Researcher: The target is a bacterial calcineurin-like phosphoesterase family protein.

Target sequence: MKIIVFSDIHGNIYALEEALKLMRLHNPDAYLFLGDIAGYYYYQNECVDLLLGLENLISIKGNHDLYFLNAYPSKDFKLLDEKYGKSYSMLGENISHSTLEFLKNMQEFEKNNLFEAYHGSPKDYFNGYIYPDNESKNFLETVSANYLFLGNTHYDMRKHYAKMKVINPGSIGQPRNSKKPSFCVVDFNNGTEEMVYFSYDKSKLLDDIRRYDPDKNYLTRVLMRDE

Starting minibinder: MTAAEYKARKRELRRQINFVEDLVNHVQYKLVWEALQIAKNGIGNVTPAQRRYIIMLLRRLARLRRELRALIAEYLAVVAEEQQ

Computed backbone of the complex, before any changes:
């Protein structure tokens, strides 16, 4: 069984389109999305439309997805707009029915015979941060599968802890360690994990940021680190 | 230092600056979401646990911002030394 593991899209349709083209070339049996459609960038509906076209998709809810769902009933996005830009308010004004249902139906975690998957960590589903330089093994105490998949940090990693492989596929939409966007191909029959790094044309997204969020320097700066 | 040593030091400092900046972003996001919960539920409904959590986040943010400023100052000092 071969799966594709990916995470942290954040409405970056341009990166997602390139990622999906490459993912299909691997001919996977299933897809595992570790969460975060919402937040940062602007095209969540378009991203969900593409994800709904995937066969055998497991979707894990990320913290930004939960944050959006909690704010959506009141539609008061003023503080978020001021601090982080217009991603949440633009989604709140234009969210499609299918996108809202996708967000609501995302799982909090996945456990099966092959793997366990969490957006953050086994001990903190939404706010856990397991970075590549983490030395503690405490987050593994409840994990029984041989594979653990984590997202949230936007830092790709592959680590071995005794019998267990811990994998973060990195971020599709906003890689943070000056690396390119990435996803992971996992073949459970062969016991192999391949990180796939790719490039996409950032110019349209950078233009969108200049238009919608000219004063939110982090949104641009984080995308330009790979230089 | 040699030109190669300056280049390596600047690269390492940029890596550390980027990492601390990412941590600042995470903590700021958590604080914004706590503020939104208080606005929704009313300040009179803040639990002792939530209050302790917010105080911890504020202390962490202050520490990270000090670290970030120190790293940026060190980076700028390396740039200035290299140009002499």
């Amino acid at each position: 069984m071969k799966i594709i593991v990916f995470s942290d899209i954040h409405g970056n349709i341009y990166a997602l389109e390139e990622a999906l083209k490459l993912m299909r070339l691997h001919n996977p049996d299933a897809y595992l999305f570790l969460g975060d459609i919402a937040g940062y960038y602007y095209y969540q509906n378009e991203c969900v439309d593409l994800l709904l076209g995937l066969e055998n998709l497991i979707s894990i809810k990320g913290n930004h997805d939960l944050y959006f769902l909690n704010a959506y009933p009141s539609k008061d996005f003023k503080l978020l707009d001021e601090k982080y830009g217009k991603s949440y308010s633009m989604l709140g004004e234009n969210i499609s029915h299918s996108t809202l249902e996708f967000l609501k139906n995302m799982q909090e975690f996945e456990k099966n015979n092959l793997f366990e998957a969490y957006h953050g960590s086994p001990k903190d589903y939404f706010n856990g941060y397991i970075y590549p330089d983490n030395e503690s093994k405490n987050f593994l105490e409840t994990v029984s599968a041989n594979y653990l998949f984590l997202g949230n940090t936007h830092y790709d990693m592959r680590k071995h802890y005794a019998k267990m492989k811990v994998i973060n596929p990195g971020s599709i939409g906003q890689p943070r360690n000056s690396k390119k966007p990435s996803f992971c191909v996992v073949d459970f029959n062969n016991g192999t994990e391949e990180m796939v790094y790719f490039s996409y044309d950032k110019s349209k997204l950078l233009d969108d940021i200049r238009r919608y969020d000219p004063d939110k320097n982090y949104l641009t700066r984080v995308l330009m680190r790979d230089e | 230092m040699t030109a190669a040593e300056y280049k390596a030091r600047k690269r390492e400092l940029r890596r550390q600056i980027n990492f601390v900046e990412d941590l600042v972003n995470h903590v700021q996001y958590k604080l914004v979401w706590e503020a939104l919960q208080i606005a929704k539920n009313g300040i009179g409904n803040v639990t002792p646990a939530q209050r302790r959590y917010i105080i911890m986040l504020l202390r962490r943010l202050a520490r990270l911002r000090r670290e970030l400023r120190a790293l940026i100052a060190e980076y700028l000092a390396v740039v200035a030394e290299e140009q002499q």

Every structure and binding effect discussed here is computed, not measured.

What happens with leucine in place of the binder's Asn18 and alanine in place of Phe19?

Modeller: The modelled interaction gets much weaker. Asn18 hydrogen-bonds to the target's Arg225, and Phe19 rests against its Tyr131 and Tyr155. Leucine has no polar group and alanine no ring, but the candidate has no reliable placement to show which loss matters.

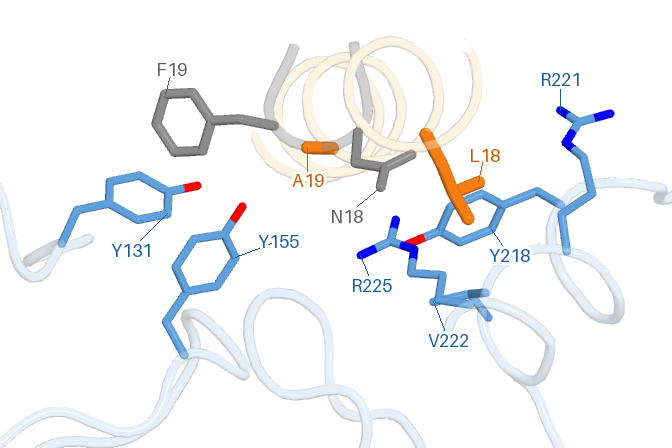
Leu18 and Ala19 near Tyr131, Tyr155 and Arg225, with old side chains gray, new ones orange and target residues blue. These views use one predicted model apiece and draw its polar contacts as dashes; the text goes by what most predictions agree on, which may be fewer bonds.

Researcher: And methionine in place of both Phe19 and Val32?

Modeller: This is predicted to impair binding severely. Val32 sits among the target's Leu79, Leu80, Lys83 and Tyr84. Longer, flexible methionine might fit poorly there or at Phe19's site, but the new contacts are uncertain.

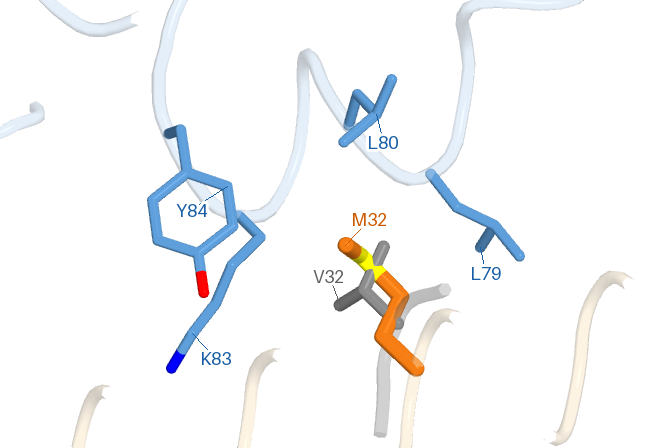
Methionine replacing Val32, with target Leu79, Leu80, Lys83 and Tyr84.

Researcher: What about aspartate in place of His26?

Modeller: The modelled interaction gets stronger, and this becomes the current lead. Histidine hydrogen-bonds to the target's Tyr129, Tyr131 and Arg176. Aspartate keeps the Tyr131 bond, still lies against Tyr129, and forms a salt bridge with Arg176. That charge pairing probably explains the gain.

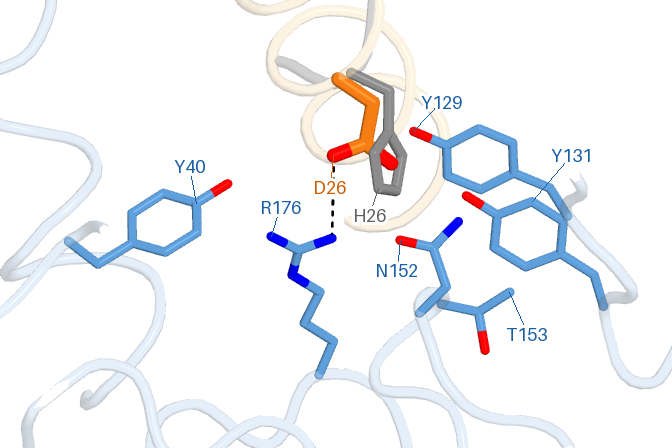
Aspartate replacing His26, with target Tyr129, Tyr131 and Arg176.

Researcher: Building on that, arginine in place of Asn25 and isoleucine in place of Lys30?

Modeller: The candidate is far inferior by the score, with no dependable binding geometry. Asn25 hydrogen-bonds to the target's Tyr40 and touches Tyr218, while Lys30 leans on Tyr129. Arginine may be unwelcome near the target's own arginines, though either mutation could be responsible.

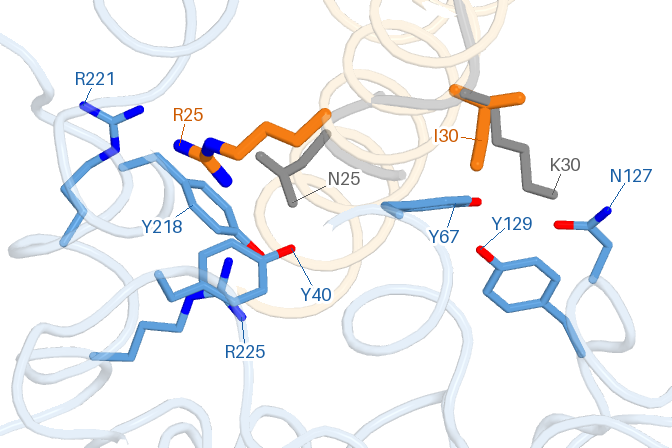
Arg25 and Ile30 overlaid on the earlier pose, with target Tyr40, Tyr129 and Tyr218.

Researcher: Valine in place of Gln28, with methionine in place of Lys30?

Modeller: Predicted binding is greatly impaired. Gln28 meets the target's Tyr84, partly through a backbone hydrogen bond. Both mutations swap polar side chains for hydrophobic ones, but the complex is too uncertain to reveal a cause.

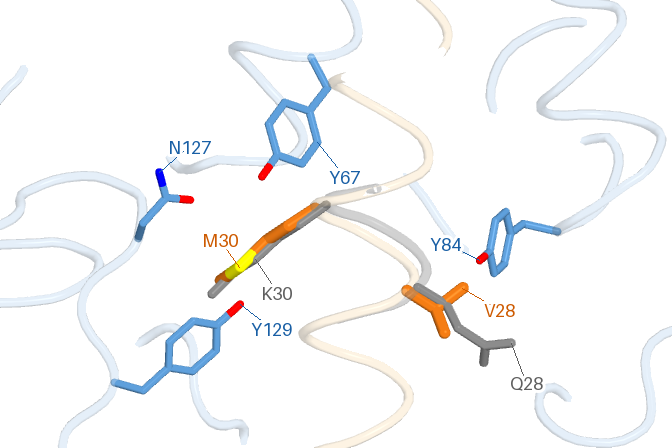
Val28 and Met30 overlaid on the earlier pose, with target Tyr84 and Tyr129.

Researcher: Glutamine in place of Asp22, and glutamate in place of Gln28?

Modeller: The modelled interaction gets far weaker. Asp22 forms a salt bridge with the target's Arg225 and hydrogen bonds with Tyr155 and Tyr218. Longer, neutral glutamine bonds to Tyr131 and the Thr153 backbone instead. Glu28 pairs with target Lys83, but the binder shifts and its Asn25 loses Tyr40 and Tyr218, so the new bonds apparently cannot compensate.

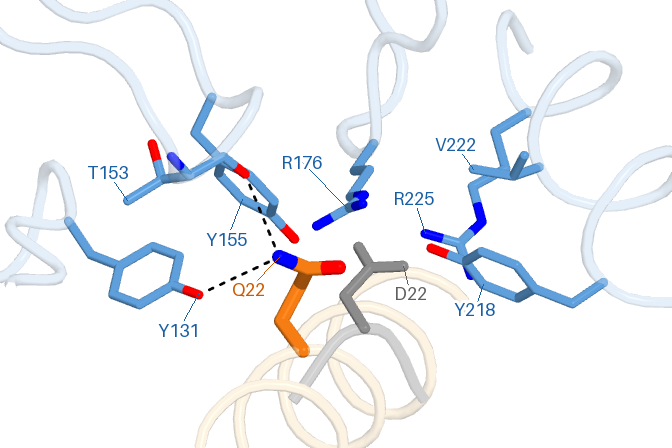
Glutamine replacing Asp22, with target Tyr131, Thr153, Tyr155 and Arg225.

Researcher: How about glycine in place of Tyr29 and lysine in place of Ala39?

Modeller: Together they are predicted to improve binding, and both enter the current lead. Tyr29 lies against the target's Tyr40, His64 and Tyr84, whereas glycine makes little contact. The binder's Asn25 and Gln28 now hydrogen-bond to target Lys83, perhaps because removing the ring lets the helix resettle. Lys39 adds a salt bridge to target Asp76, where alanine had no lasting contact. Either mutation may contribute.

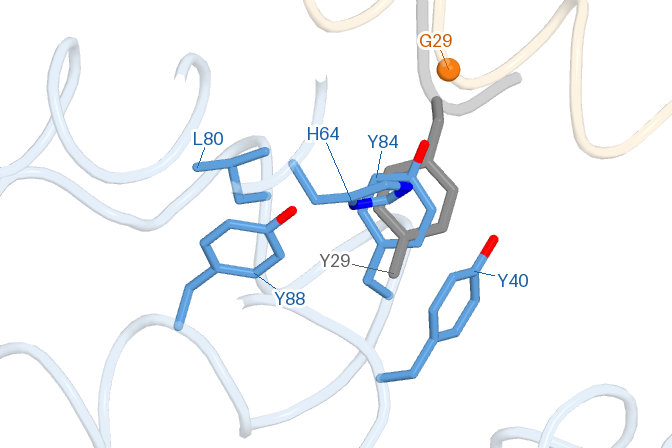
Glycine replacing Tyr29, with target Tyr40, His64 and Tyr84.

Researcher: Asparagine in place of Phe19, and aspartate in place of Glu21?

Modeller: The score is about level, so the current lead stays. Asn19 trades ring packing for a hydrogen bond to the target's Tyr155. Asp21, though shorter, keeps the salt bridges to target Arg221 and Arg225, suggesting that either acid serves.

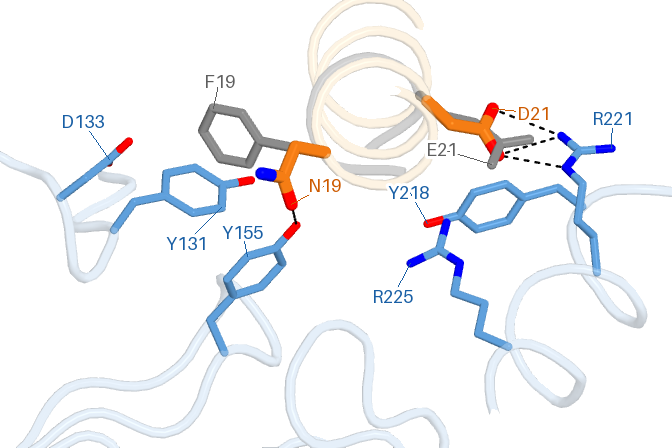
Asn19 and Asp21, with target Tyr155, Arg221 and Arg225.

Researcher: Leucine in place of Val32, with glutamate in place of Leu36?

Modeller: Predicted binding hardly changes. Leu32 covers the target's Leu79, Leu80 and Lys83 as valine does. Charged Glu36 gives up most of the contact with those leucines, so that packing may be dispensable. Neither mutation is kept.

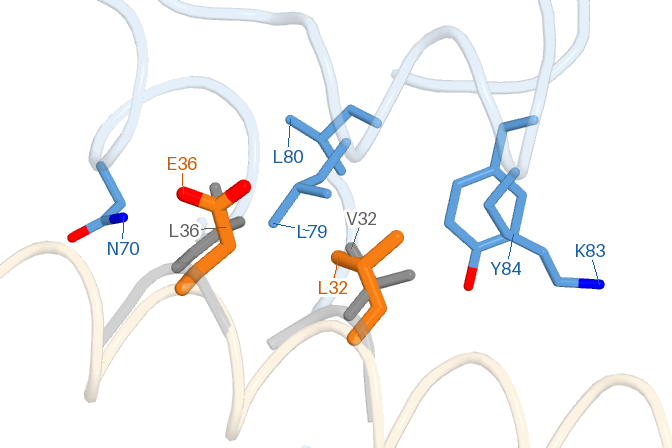
Leu32 and Glu36, with target Leu79, Leu80 and Lys83.

Researcher: Arginine in place of Trp33, and serine in place of the binder's Lys40?

Modeller: The modelled interaction stays about as strong, and neither is adopted. Tryptophan contacts the target's Leu66, Tyr67 and Asn70. Arginine keeps Tyr67 and hydrogen-bonds to Asn127, possibly an even trade. Lys40 only grazes the target, so serine has little to lose.

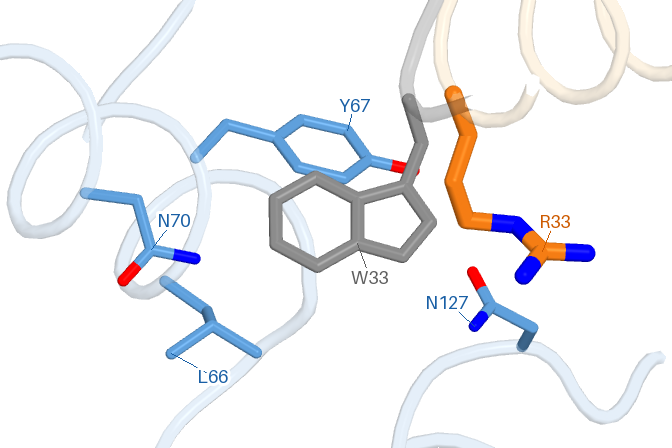
Arginine replacing Trp33, with target Leu66, Tyr67, Asn70 and Asn127.

Researcher: Isoleucine in place of Phe19, and tryptophan in place of Asp22?

Modeller: This candidate is greatly inferior by the score and finds no convincing placement. Bulky tryptophan cannot reproduce aspartate's salt bridge to target Arg225 and may crowd the site, although isoleucine's part is unresolved.

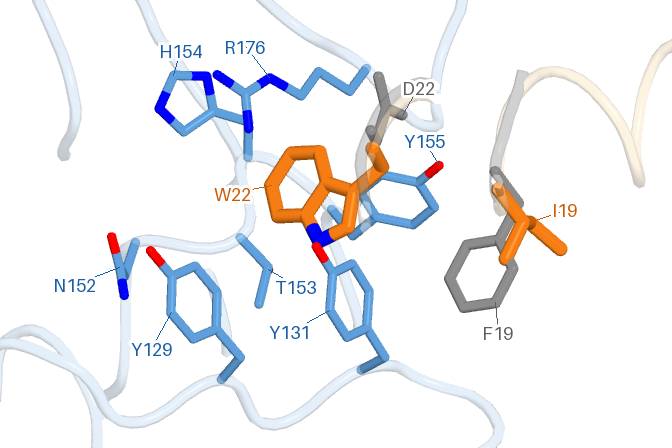
Ile19 and Trp22 overlaid on the earlier pose, with target Tyr131, Tyr155 and Arg176.

Researcher: Serine in place of Asp22, with phenylalanine in place of Ala35?

Modeller: Binding is predicted to stay much the same, so the current lead holds. Serine loses aspartate's polar network and simply touches target Tyr131, while Phe35, like alanine, only brushes Leu79. New hydrogen bonds from binder Asn25 to Tyr218 and from Gly29's backbone to Tyr67 may offset the losses.

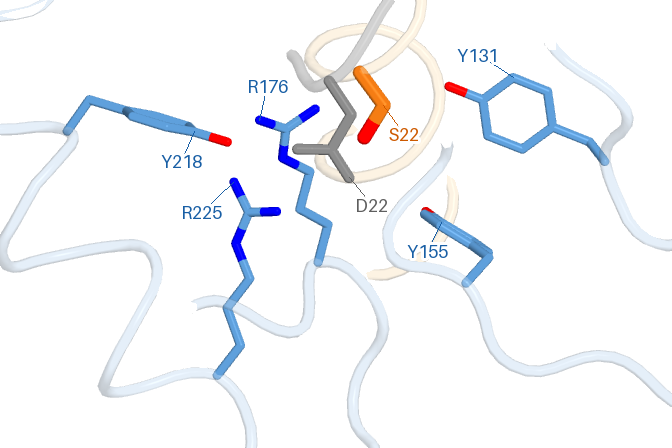
Serine replacing Asp22, with target Tyr131, Tyr155 and Arg225.

Researcher: Aspartate in place of Asn25?

Modeller: It roughly ties by the score and is not retained. Aspartate keeps the contacts with target Tyr40 and Tyr218 and forms salt bridges with Lys83 and Arg176. The contacts do not explain why these bring no gain.

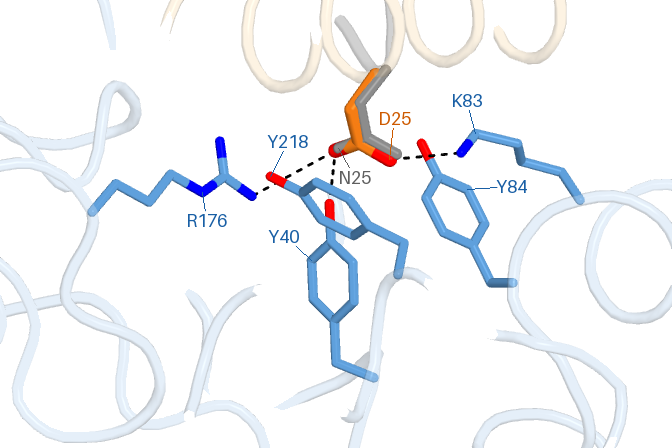
Aspartate replacing Asn25, with target Tyr40, Lys83 and Arg176.

Researcher: Histidine in place of Asp22?

Modeller: That alone makes the modelled interaction much weaker. Histidine bonds to the target's Tyr131, Arg176 and Thr153 backbone, but the Arg225 salt bridge disappears, and binder Val32 leaves the two target leucines. Since serine is tolerated without that bridge, extra bulk seems the likelier problem.

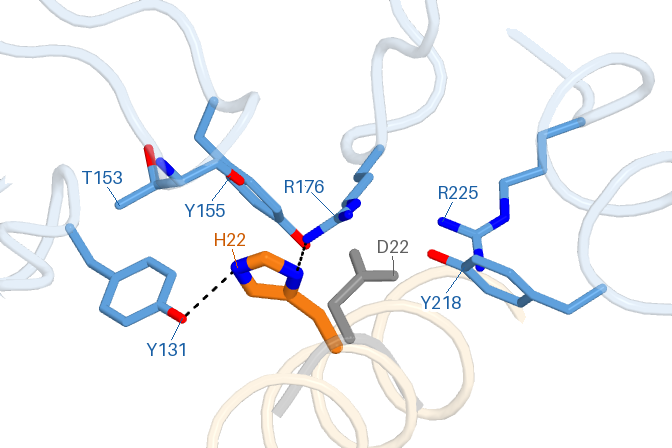
Histidine replacing Asp22, with target Tyr131, Thr153, Arg176 and Arg225.

Researcher: Histidine in place of Arg14, and isoleucine in place of Gly29?

Modeller: The pair is predicted to impair binding. His14 loses arginine's marginal contact with target Asp226. Ile29 settles against the target's His64, Tyr67 and Tyr84, but binder Asn25 and Gln28 lose their hydrogen bonds to Lys83.

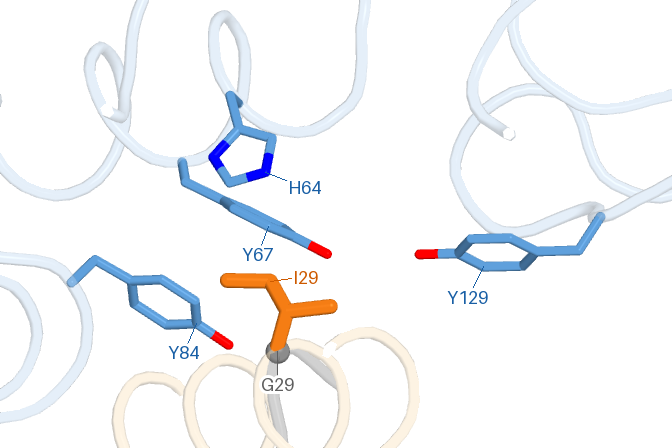
Isoleucine replacing Gly29, with target His64, Tyr67 and Tyr84.

Researcher: And isoleucine in place of Gly29 by itself?

Modeller: It is also inferior by the score, so this mutation suffices for a decline. The same packing appears and the same bonds to target Lys83 vanish. Those bonds are absent with Tyr29 too, suggesting that a large side chain here keeps its neighbours from Lys83.

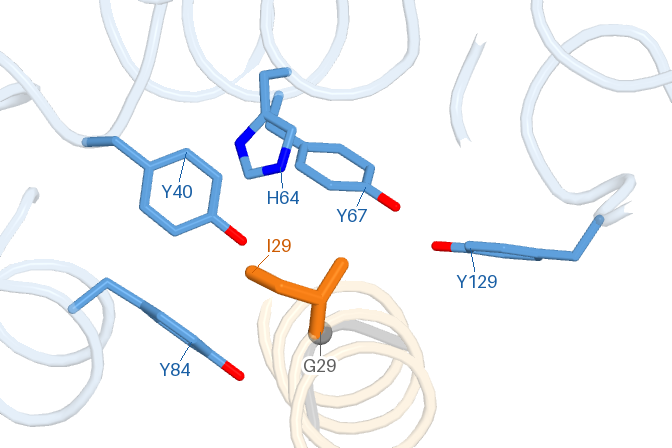
Isoleucine replacing Gly29, with target Tyr40, His64, Tyr67 and Tyr84.

Researcher: Methionine in place of Phe19, with glycine in place of Asp22?

Modeller: The modelled interaction gets weaker. Methionine preserves the packing against target Tyr131 and Tyr155, but glycine forfeits aspartate's hydrogen bonds and salt bridge, and binder Val32 slips off the leucines. Glycine may also loosen the helix, though the two effects are not separated.

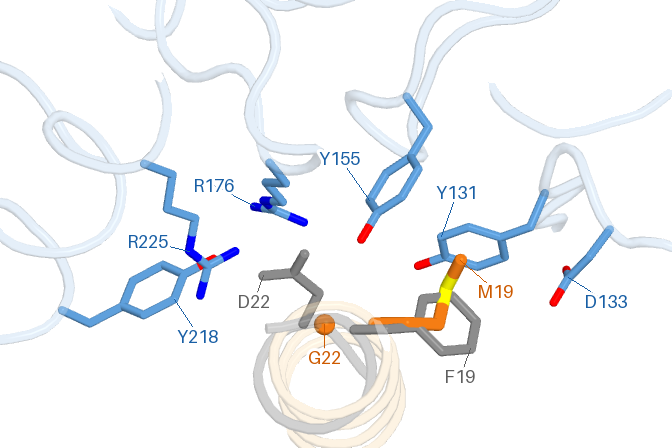
Met19 and Gly22, with target Tyr131, Tyr155 and Arg225.

Researcher: Histidine in place of Asn25, and isoleucine in place of Leu36?

Modeller: This candidate is superior by the score and becomes the current lead. His25 keeps asparagine's hydrogen bonds to target Tyr40 and Lys83, adds a backbone-mediated bond with Lys83, and packs against both residues, Tyr84 and Tyr218. Ile36 touches Leu79 and Leu80 as leucine does. A polar ring plausibly suits the tyrosine-rich site, but histidine's contribution is not isolated.

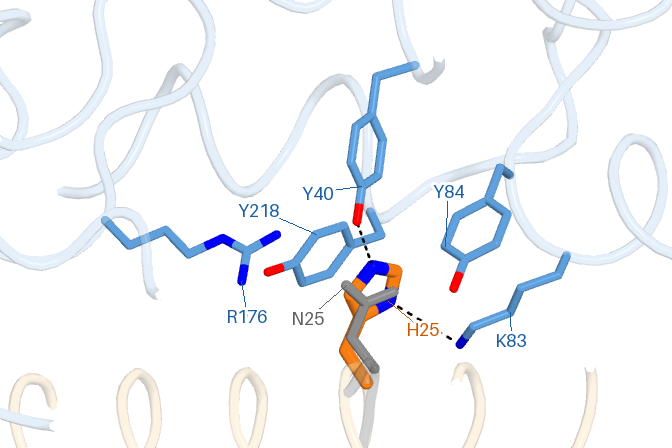
Histidine replacing Asn25, with target Tyr40, Lys83, Tyr84 and Tyr218.

Researcher: Which design is best overall?

Modeller: That one, carrying His25, Asp26, Gly29, Ile36 and Lys39. It is far superior to the start by the score, and its interface is confidently predicted.

Final sequence: MTAAEYKARKRELRRQINFVEDLVHDVQGKLVWEAIQIKKNGIGNVTPAQRRYIIMLLRRLARLRRELRALIAEYLAVVAEEQQ

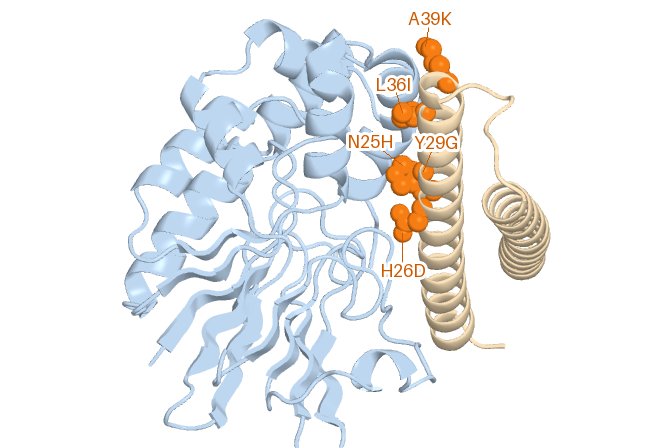
The final complex, with the target pale blue, the binder pale orange and side chains that differ from the start as orange spheres.

Researcher: What does this target want from a binder?

Modeller: The predictions favor one helix presenting acids to the target's arginines: Asp26 to Arg176, Asp22 to Arg225, and either acid at position 21 to Arg221 and Arg225. Asp26 has the clearest support, since its gain comes from a single mutation.

In the middle, they favor His25 among the target's tyrosines and tiny Gly29, which appears to let His25 and Gln28 reach target Lys83. Further along, Val32 and Ile36 cover the target's leucine patch, Trp33 meets Tyr67, and Lys39 pairs with Asp76. Positions 32, 33 and 36 tolerate some substitutions, and Phe19, against target Tyr131 and Tyr155, can give way to asparagine.

The main things to avoid are side chains larger than aspartate at binder position 22 and bulk at 29. Arginine at 25 and hydrophobic replacements for Lys30 are also suspect, though they appear only in paired mutations.